# Tuning a nanobody against an HPr family phosphocarrier protein

The target is an HPr family phosphocarrier protein from Lentisphaerota.

Target sequence, possibly a single domain of the protein: MASSKVRVRNPKGIHVRPAGLIVSSIKDYEGKVEVVGREGKRASLQSVLSLLSLGLAEGDEVTVEVDGPDAEKVCEELSELFARHFDFPQQ

Starting nanobody, numbered sequentially along the chain: QVQLVESGGGLVQPGGSLRLSCAASGIILSEYNVGWYRQAPGKQRELVARSAVFGITLYADSVKGRFTISRDNDKSTVYLQMNSLKPEDTAVYYCNIEGVDDYGEVEYESWGQGTQVTVSS

A model of the two together, with the target as the first chain:
Amino acid sequence: MASSKVRVRNPKGIHVRPAGLIVSSIKDYEGKVEVVGREGKRASLQSVLSLLSLGLAEGDEVTVEVDGPDAEKVCEELSELFARHFDFPQQ
Amino acid sequence: QVQLVESGGGLVQPGGSLRLSCAASGIILSEYNVGWYRQAPGKQRELVARSAVFGITLYADSVKGRFTISRDNDKSTVYLQMNSLKPEDTAVYYCNIEGVDDYGEVEYESWGQGTQVTVSS
Repeated sequence: MASSKVRVRNPKGIHVRPAGLIVSSIKDYEGKVEVVGREGKRASLQSVLSLLSLGLAEGDEVTVEVDGPDAEKVCEELSELFARHFDFPQQ
Repeated sequence: QVQLVESGGGLVQPGGSLRLSCAASGIILSEYNVGWYRQAPGKQRELVARSAVFGITLYADSVKGRFTISRDNDKSTVYLQMNSLKPEDTAVYYCNIEGVDDYGEVEYESWGQGTQVTVSS
């Protein structure tokens, strides 16, 4: 199992668009992927609704946990997505 | 109209190599998640390799270290380099592309018709 911490940098947080893009990036991954947000709340990264339930905002710390094939690499790459700027102009 | 054309399959001996190609027309490939899936007789279709639009690359555990997915956006082509092939890799291999909307739902998905890979001594 691999684990990595990162802070959300997207000004509007991990709202439905970035959540969907992140979840789609690991579609059909054979491993288990979870994220831990504020107050230890956990979500499966294989569900957009589960990820959204964390209410991740700009500056929030996220711990990404991966158990599966190539877990260290996948964990690092996913953590980078949480720090990404997803938004261009707001819609 | 989007078309996916796979090529490069065939019969190979154990330990051999093949490179599959999937020519994608009618799209800007860099905007799509791309992948290779396979289906052996009597089994469900399974993920082999996936290259997400943001650069995450996934491999099935059974092919890690032996297969490499890549893409050439200028040629609108997805590749699967398959090395150290085993009889267990025998299957029809399908190219897949997937576009998602702002809510993470599949907006567009397309599959090729498949190319047979047979690994037999």

All structures and binding outcomes here come from computed models of the complex, and none has been measured.

## Step 1: N33H/I56L

If the starting nanobody is mutated by N33H/I56L, it is predicted to bind the target more strongly. In CDR1, Asn33 only grazes target Ser24, whereas the larger His33 hydrogen bonds to it and rests against both Ser24 and Ser25. In CDR2, Leu56 keeps the packing that Ile56 has with target Glu77 and Leu78, and trades Leu81 for Ile26.

Either the added polar contact or the reshaped hydrophobic fit could be responsible. Both mutations carry forward into the running best.

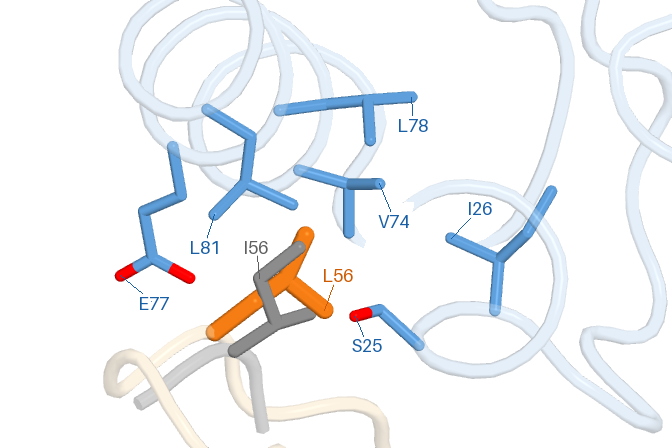
I56L beside target Ile26, Glu77, Leu78 and Leu81, with the old side chain gray, the new one orange and target residues blue. These views use one predicted model apiece and draw its polar contacts as dashes; some don't hold up in repeat predictions, and the text doesn't count them.

## Step 2: A52L/G104S

The A52L/G104S variant may well bind far less tightly than the running best, and the prediction finds no reliable placement for it. Binder Ala52 in CDR2 sits against target Ser25, while Gly104 in CDR3 skims target Val16, Gly20 and Val48. Both mutations add bulk close to the target, so crowding is plausible, though neither can be singled out. The pair is dropped.

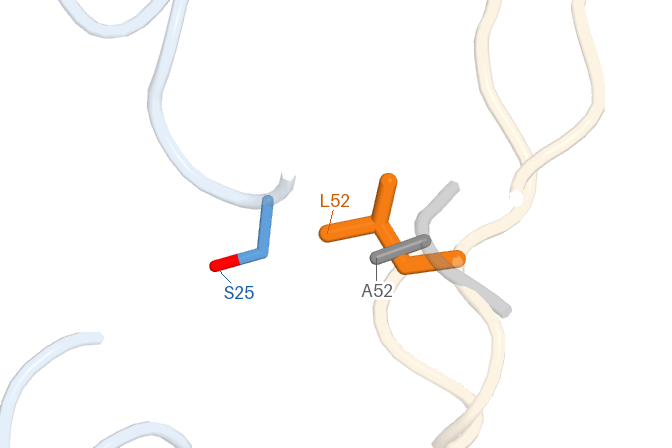
A52L next to target Ser25.

## Step 3: R50S

Variant R50S behaves as a compromised binder in the model. Binder Arg50 reaches from CDR2 to hydrogen bond with the backbone of target Ser24 and Ser25, and the much shorter serine makes no consistent contact.

The rest of the interface shifts too. Binder Tyr37 loses its hydrogen bond to target Asp28, and binder Leu58 and Asp61 come away from target Ile26 and Pro69, respectively. Binder Phe54 gains a backbone hydrogen bond to target Arg84, and binder Val100 and Val106 settle against target Ser24 and Lys27, but these apparently do not compensate. Arg50 stays.

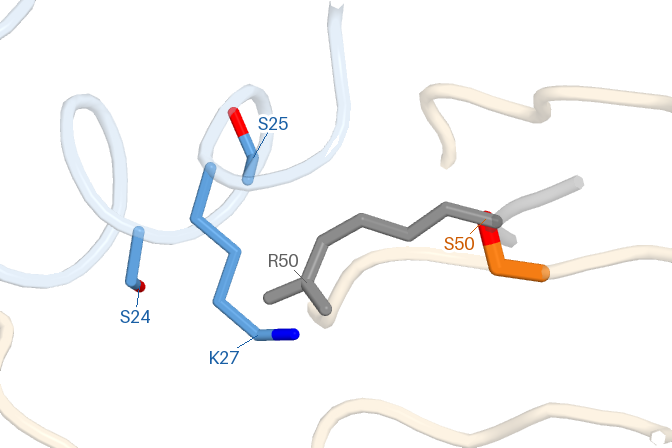
R50S with target Ser24, Ser25 and Lys27.

## Step 4: L56Q

If L56Q is made, binding is predicted to be much poorer. Binder Leu56 nestles among target Ile26, Glu77 and Leu78, while the glutamine variant gives no trustworthy complex to inspect. The likely problem is that a polar amide must give up water to enter a largely hydrophobic patch. Leu56 is kept.

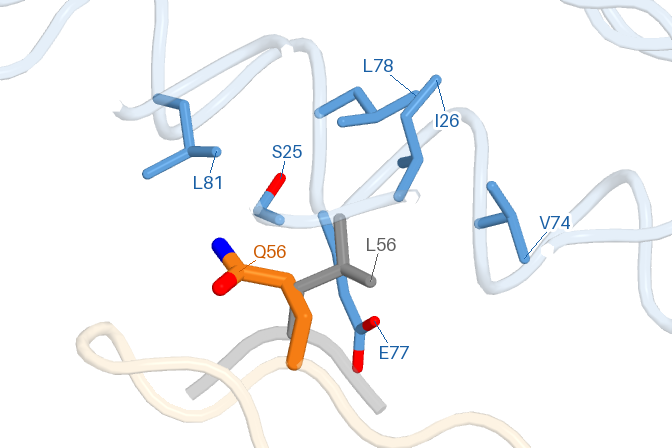
L56Q among target Ile26, Val74, Glu77, Leu78 and Leu81.

## Step 5: T57H/L58I

Of the running best and the T57H/L58I variant, neither is clearly the better predicted binder. In CDR2, His57 retains the backbone hydrogen bond to target Glu77 but loses the hydrogen bonding that Thr57 has with target Lys73. Binder Ile58 still meets target Ile26 and Tyr29, without leucine's contact with Val74. Meanwhile binder Asp102 gains packing against target Arg17, which may offset these losses. The running best is unchanged.

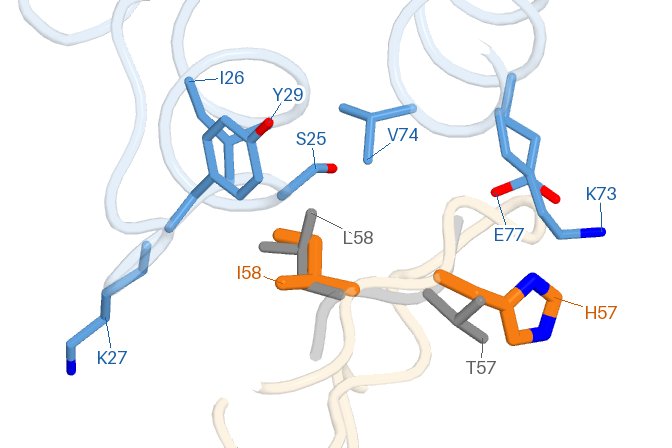
T57H/L58I with target Ile26, Tyr29, Lys73, Val74 and Glu77.

## Step 6: T57S

With T57S, the nanobody is expected to bind less strongly. Ser57 keeps the backbone hydrogen bond to target Glu77 and lets go of Lys73. Farther off, binder His33 stops packing against target Ser25, and binder Glu109 loses its salt bridge to target Lys27.

The histidine variant in step 5 also loses Lys73 yet holds level, so that loss may be only part of the explanation. Threonine's branched side chain might also steady this stretch of CDR2 better than serine does. Thr57 remains.

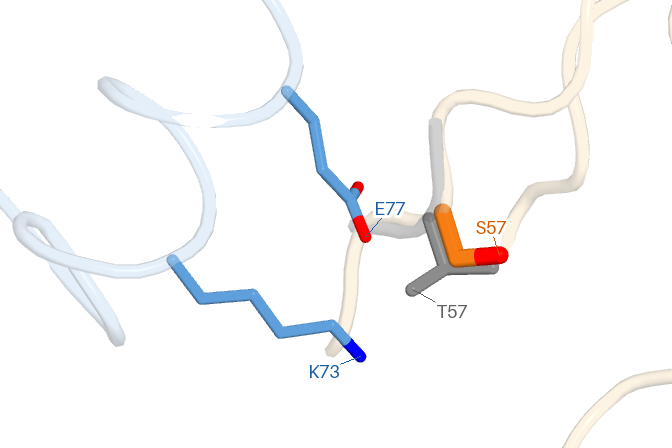
T57S beside target Lys73 and Glu77.

## Step 7: L58T

Taken alone, L58T is predicted to leave the nanobody binding far less tightly than the running best. Binder Leu58 lies across a hydrophobic surface formed by target Ile26, Tyr29 and Val74. Threonine is shorter and brings a hydroxyl, so it probably covers this surface poorly, although the modelled complex is too uncertain to show its contacts. The mutation is dropped.

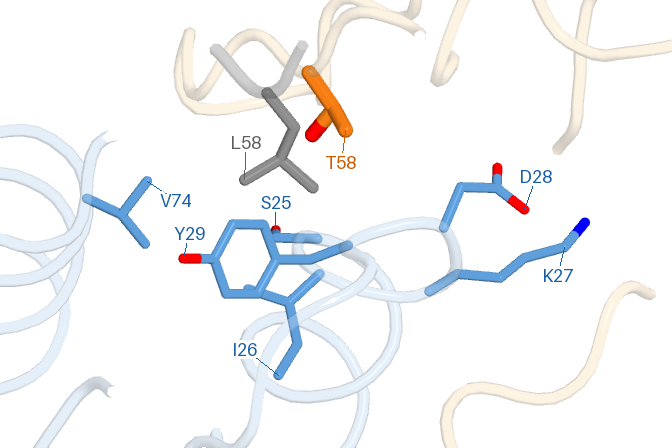
L58T near target Ile26, Tyr29 and Val74.

## Step 8: Y59I/D102L

In the prediction, variant Y59I/D102L behaves as a binder roughly equivalent to the running best. Binder position 59 stays at the margin, with tyrosine brushing target Pro69 and isoleucine brushing Pro69 and Asp70. In CDR3, the salt bridge from Asp102 to target Arg17 gives way to Leu102 packing against the same arginine. Perhaps one contact substitutes for the other, or the salt bridge contributes little to begin with. Neither mutation is carried forward.

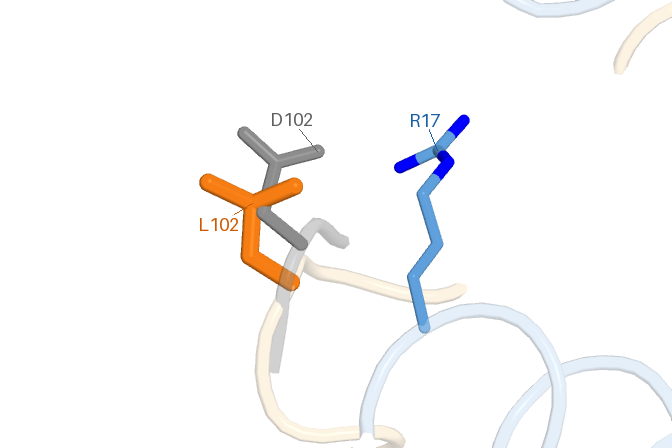
D102L next to target Arg17.

## Step 9: L58V

If L58V is made, binding is expected to be poorer. Binder Val58 still touches target Tyr29, but no longer reaches Ile26 or Val74 as leucine does. Since valine is also hydrophobic, the loss points to side-chain length. The similarly sized threonine in step 7 has the larger setback, suggesting that polarity adds a further cost. Leu58 stays.

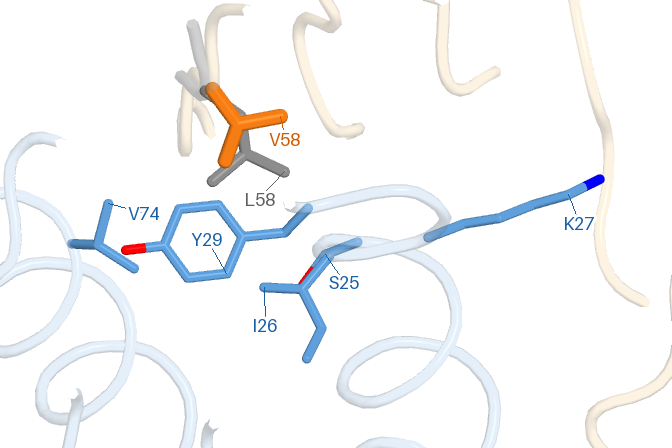
L58V with target Ile26, Tyr29 and Val74.

## Step 10: Y59G/G104L

Between the running best and the Y59G/G104L variant, the better predicted binder is the running best, by a wide margin. Binder Tyr59 only skims target Pro69, as binder Gly104 does target Val16, Gly20 and Val48, and the variant cannot be placed with confidence. The contacts therefore explain little.

Glycine at 59 could loosen the nanobody's strand, and a side chain at 104 could crowd the target or distort CDR3. Step 2 also replaces Gly104 and fares badly, but both steps include another mutation. This pair is dropped too.

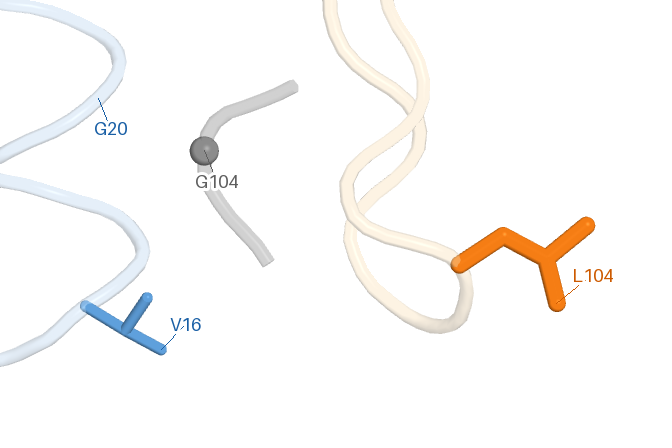
G104L, laid onto the earlier design's pose, near target Val16 and Gly20.

## Step 11: L56I/Y103R

If the binder is mutated by L56I/Y103R, it is predicted to bind less strongly. Returning to Ile56 restores contact with target Leu81 at the expense of Ile26, and binder His33 loses its packing against target Ser25. In CDR3, Tyr103 lightly touches target Val16, while Arg103 makes only glancing contact with Val16, Gly20 and Val48.

The result fits a preference for leucine at 56, but a charge beside a nonpolar patch could equally be the cause. The running best keeps Leu56 and Tyr103.

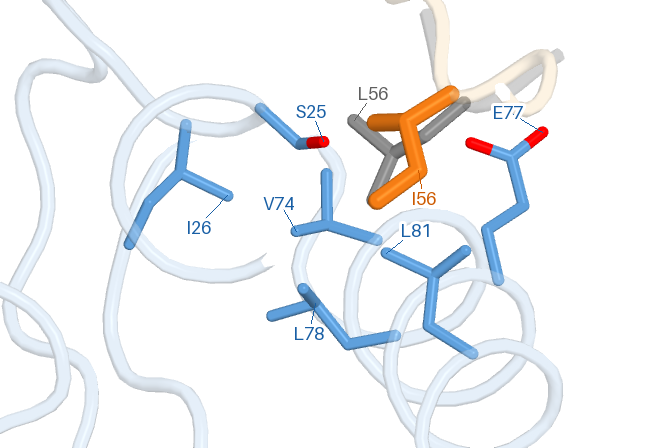
L56I among target Ile26, Glu77, Leu78 and Leu81.

## Step 12: E98R/E109S

Going by the model, the E98R/E109S variant may well bind less tightly than the running best. Glu98 and Glu109 in CDR3 both form salt bridges with target Lys27. Arg98 still lies against that lysine but now brings positive charge close to positive charge, and Ser109 has no lasting contact. Swapping attraction for repulsion is the likely cause, with each mutation's share unknown. Both glutamates stay.

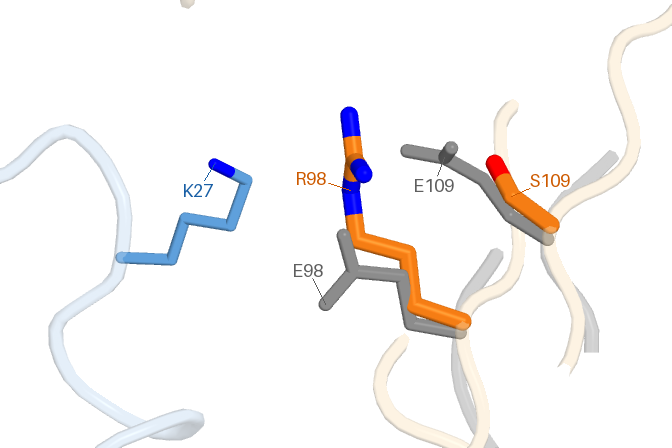
E98R/E109S around target Lys27.

## Step 13: G55K/L58M

Variant G55K/L58M is modelled as a weaker binder. Binder position 55 only grazes target Glu77 with either residue, so the lysine gains no salt bridge. Binder Met58 holds on to target Ile26 and Tyr29 but misses Val74.

Ile58 has those same contacts in step 5 without an overall penalty, so losing Val74 is an incomplete explanation. Methionine's flexibility or the removal of glycine from the CDR2 turn may matter. Neither mutation is kept.

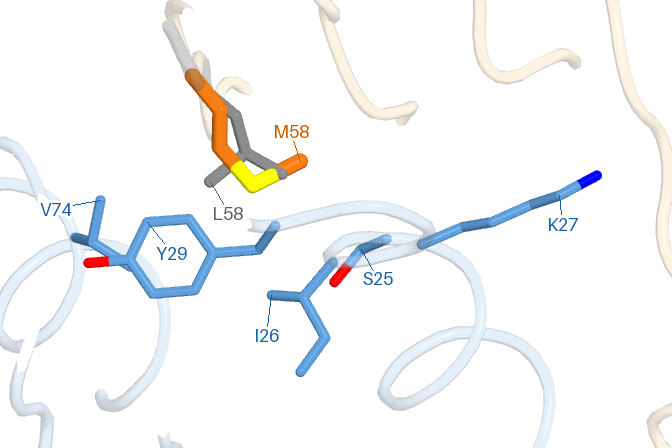
L58M beside target Ile26, Tyr29 and Val74.

## Step 14: R50L

If R50L is made, predicted binding is far poorer, and no dependable arrangement of the complex emerges. Leucine's side chain cannot donate the hydrogen bonds that binder Arg50 makes to the backbone of target Ser24 and Ser25. Together with R50S, this suggests that the site needs both reach and a hydrogen bond donor. Arg50 is retained.

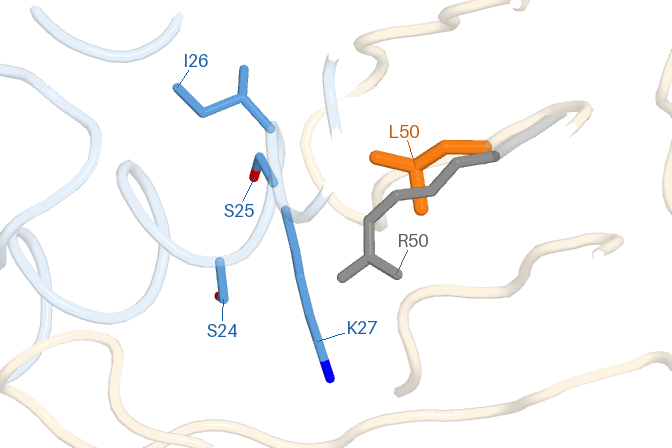
R50L, laid onto the earlier design's pose, with target Ser24, Ser25, Ile26 and Lys27.

## Step 15: F54T

Of the running best and the F54T variant, the better predicted binder is the variant, by a large margin. Phe54 in CDR2 leans on target Leu21, Leu81, Arg84 and Phe86. Thr54 keeps the packing with Leu21 and Leu81, adds a hydrogen bond to target Ser25 and forms a backbone hydrogen bond to Arg84. Threonine seems to suit this mixed surface, offering a methyl group for the leucines and a hydroxyl for the serine.

Binder Leu56 and Val100 also gain packing against target Ser25 and Ser24, respectively. The improvement comes despite binder His33 leaving target Ser25 and binder Glu109 losing its salt bridge to target Lys27. F54T joins the running best.

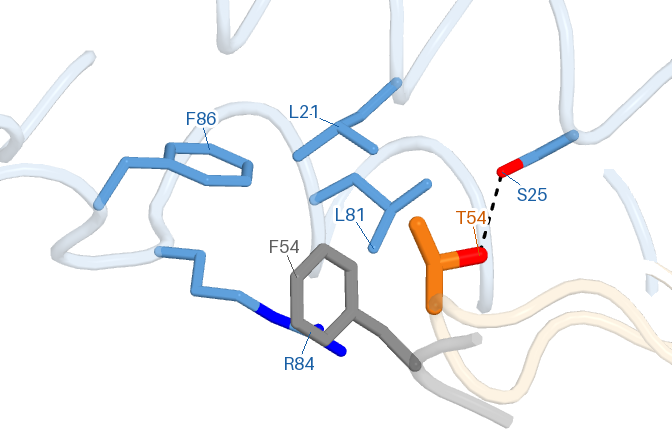
F54T with target Leu21, Ser25, Leu81, Arg84 and Phe86.

## Step 16: Y103W

With Y103W added, the nanobody is predicted to bind more strongly. Binder Tyr103 now rests against target Val16, whereas Trp103 spreads across Val16, Val48, Leu49 and Leu52. The broader indole ring probably buries more of this hydrophobic patch, which Arg103 only skirts in step 11. The mutation is kept.

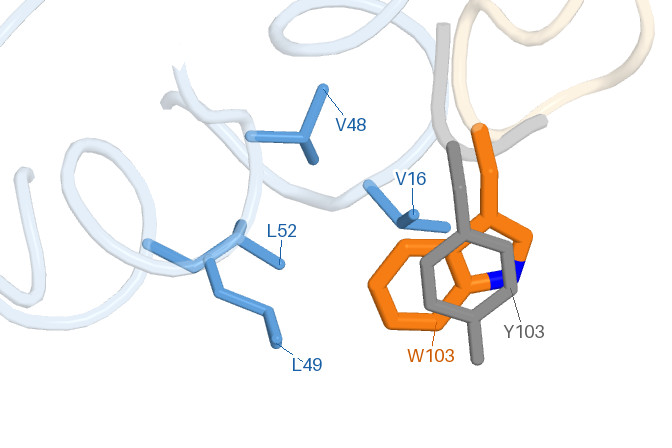
Y103W with target Val16, Val48, Leu49 and Leu52.

## The overall best design

The best design carries N33H/F54T/I56L/Y103W. It is predicted to bind far better than the starting nanobody, with a confidently modelled interface.

Final sequence: QVQLVESGGGLVQPGGSLRLSCAASGIILSEYHVGWYRQAPGKQRELVARSAVTGLTLYADSVKGRFTISRDNDKSTVYLQMNSLKPEDTAVYYCNIEGVDDWGEVEYESWGQGTQVTVSS

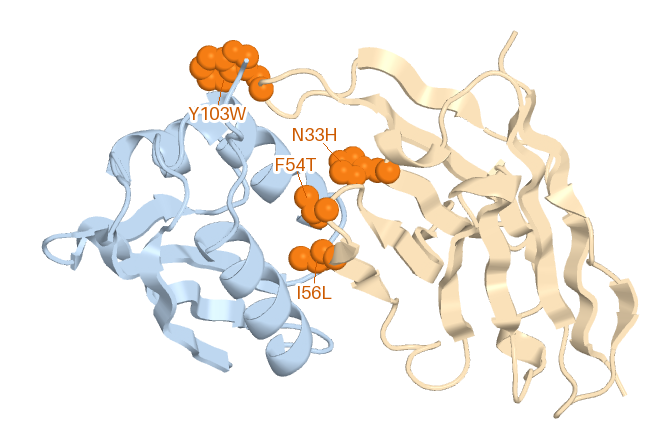
The whole final complex, with the target pale blue, the binder pale orange and side chains that differ from the start as orange spheres.

## What this target wants from a binder

The predictions favor hydrogen bonding around target Ser24 and Ser25, supplied by binder His33, Arg50 and Thr54. Single mutations support the long arginine at 50 and the compact threonine at 54, while His33 is only tested alongside Leu56. Binder Thr57 adds hydrogen bonds to target Lys73 and Glu77, and an acidic residue at 98 complements target Lys27. From the framework, Tyr37 and Leu47 meet target Asp28, though neither is varied.

Around these polar contacts, the models favor well-fitted hydrophobic side chains: leucine at binder position 56 against target Ile26 and Leu78, leucine at 58 against target Ile26 and Tyr29, and tryptophan at 103 over target Val16, Val48, Leu49 and Leu52. The salt bridges from binder Asp102 and Glu109 look less important, as neither persists in the final complex.

On the binder, the predictions argue against polar residues at 56 or 58, shortening Leu58 or Thr57, replacing Arg50, and placing positive charge beside target Lys27. Keeping Ala52, Gly55 and Gly104 small also looks prudent, although that evidence comes only from paired mutations.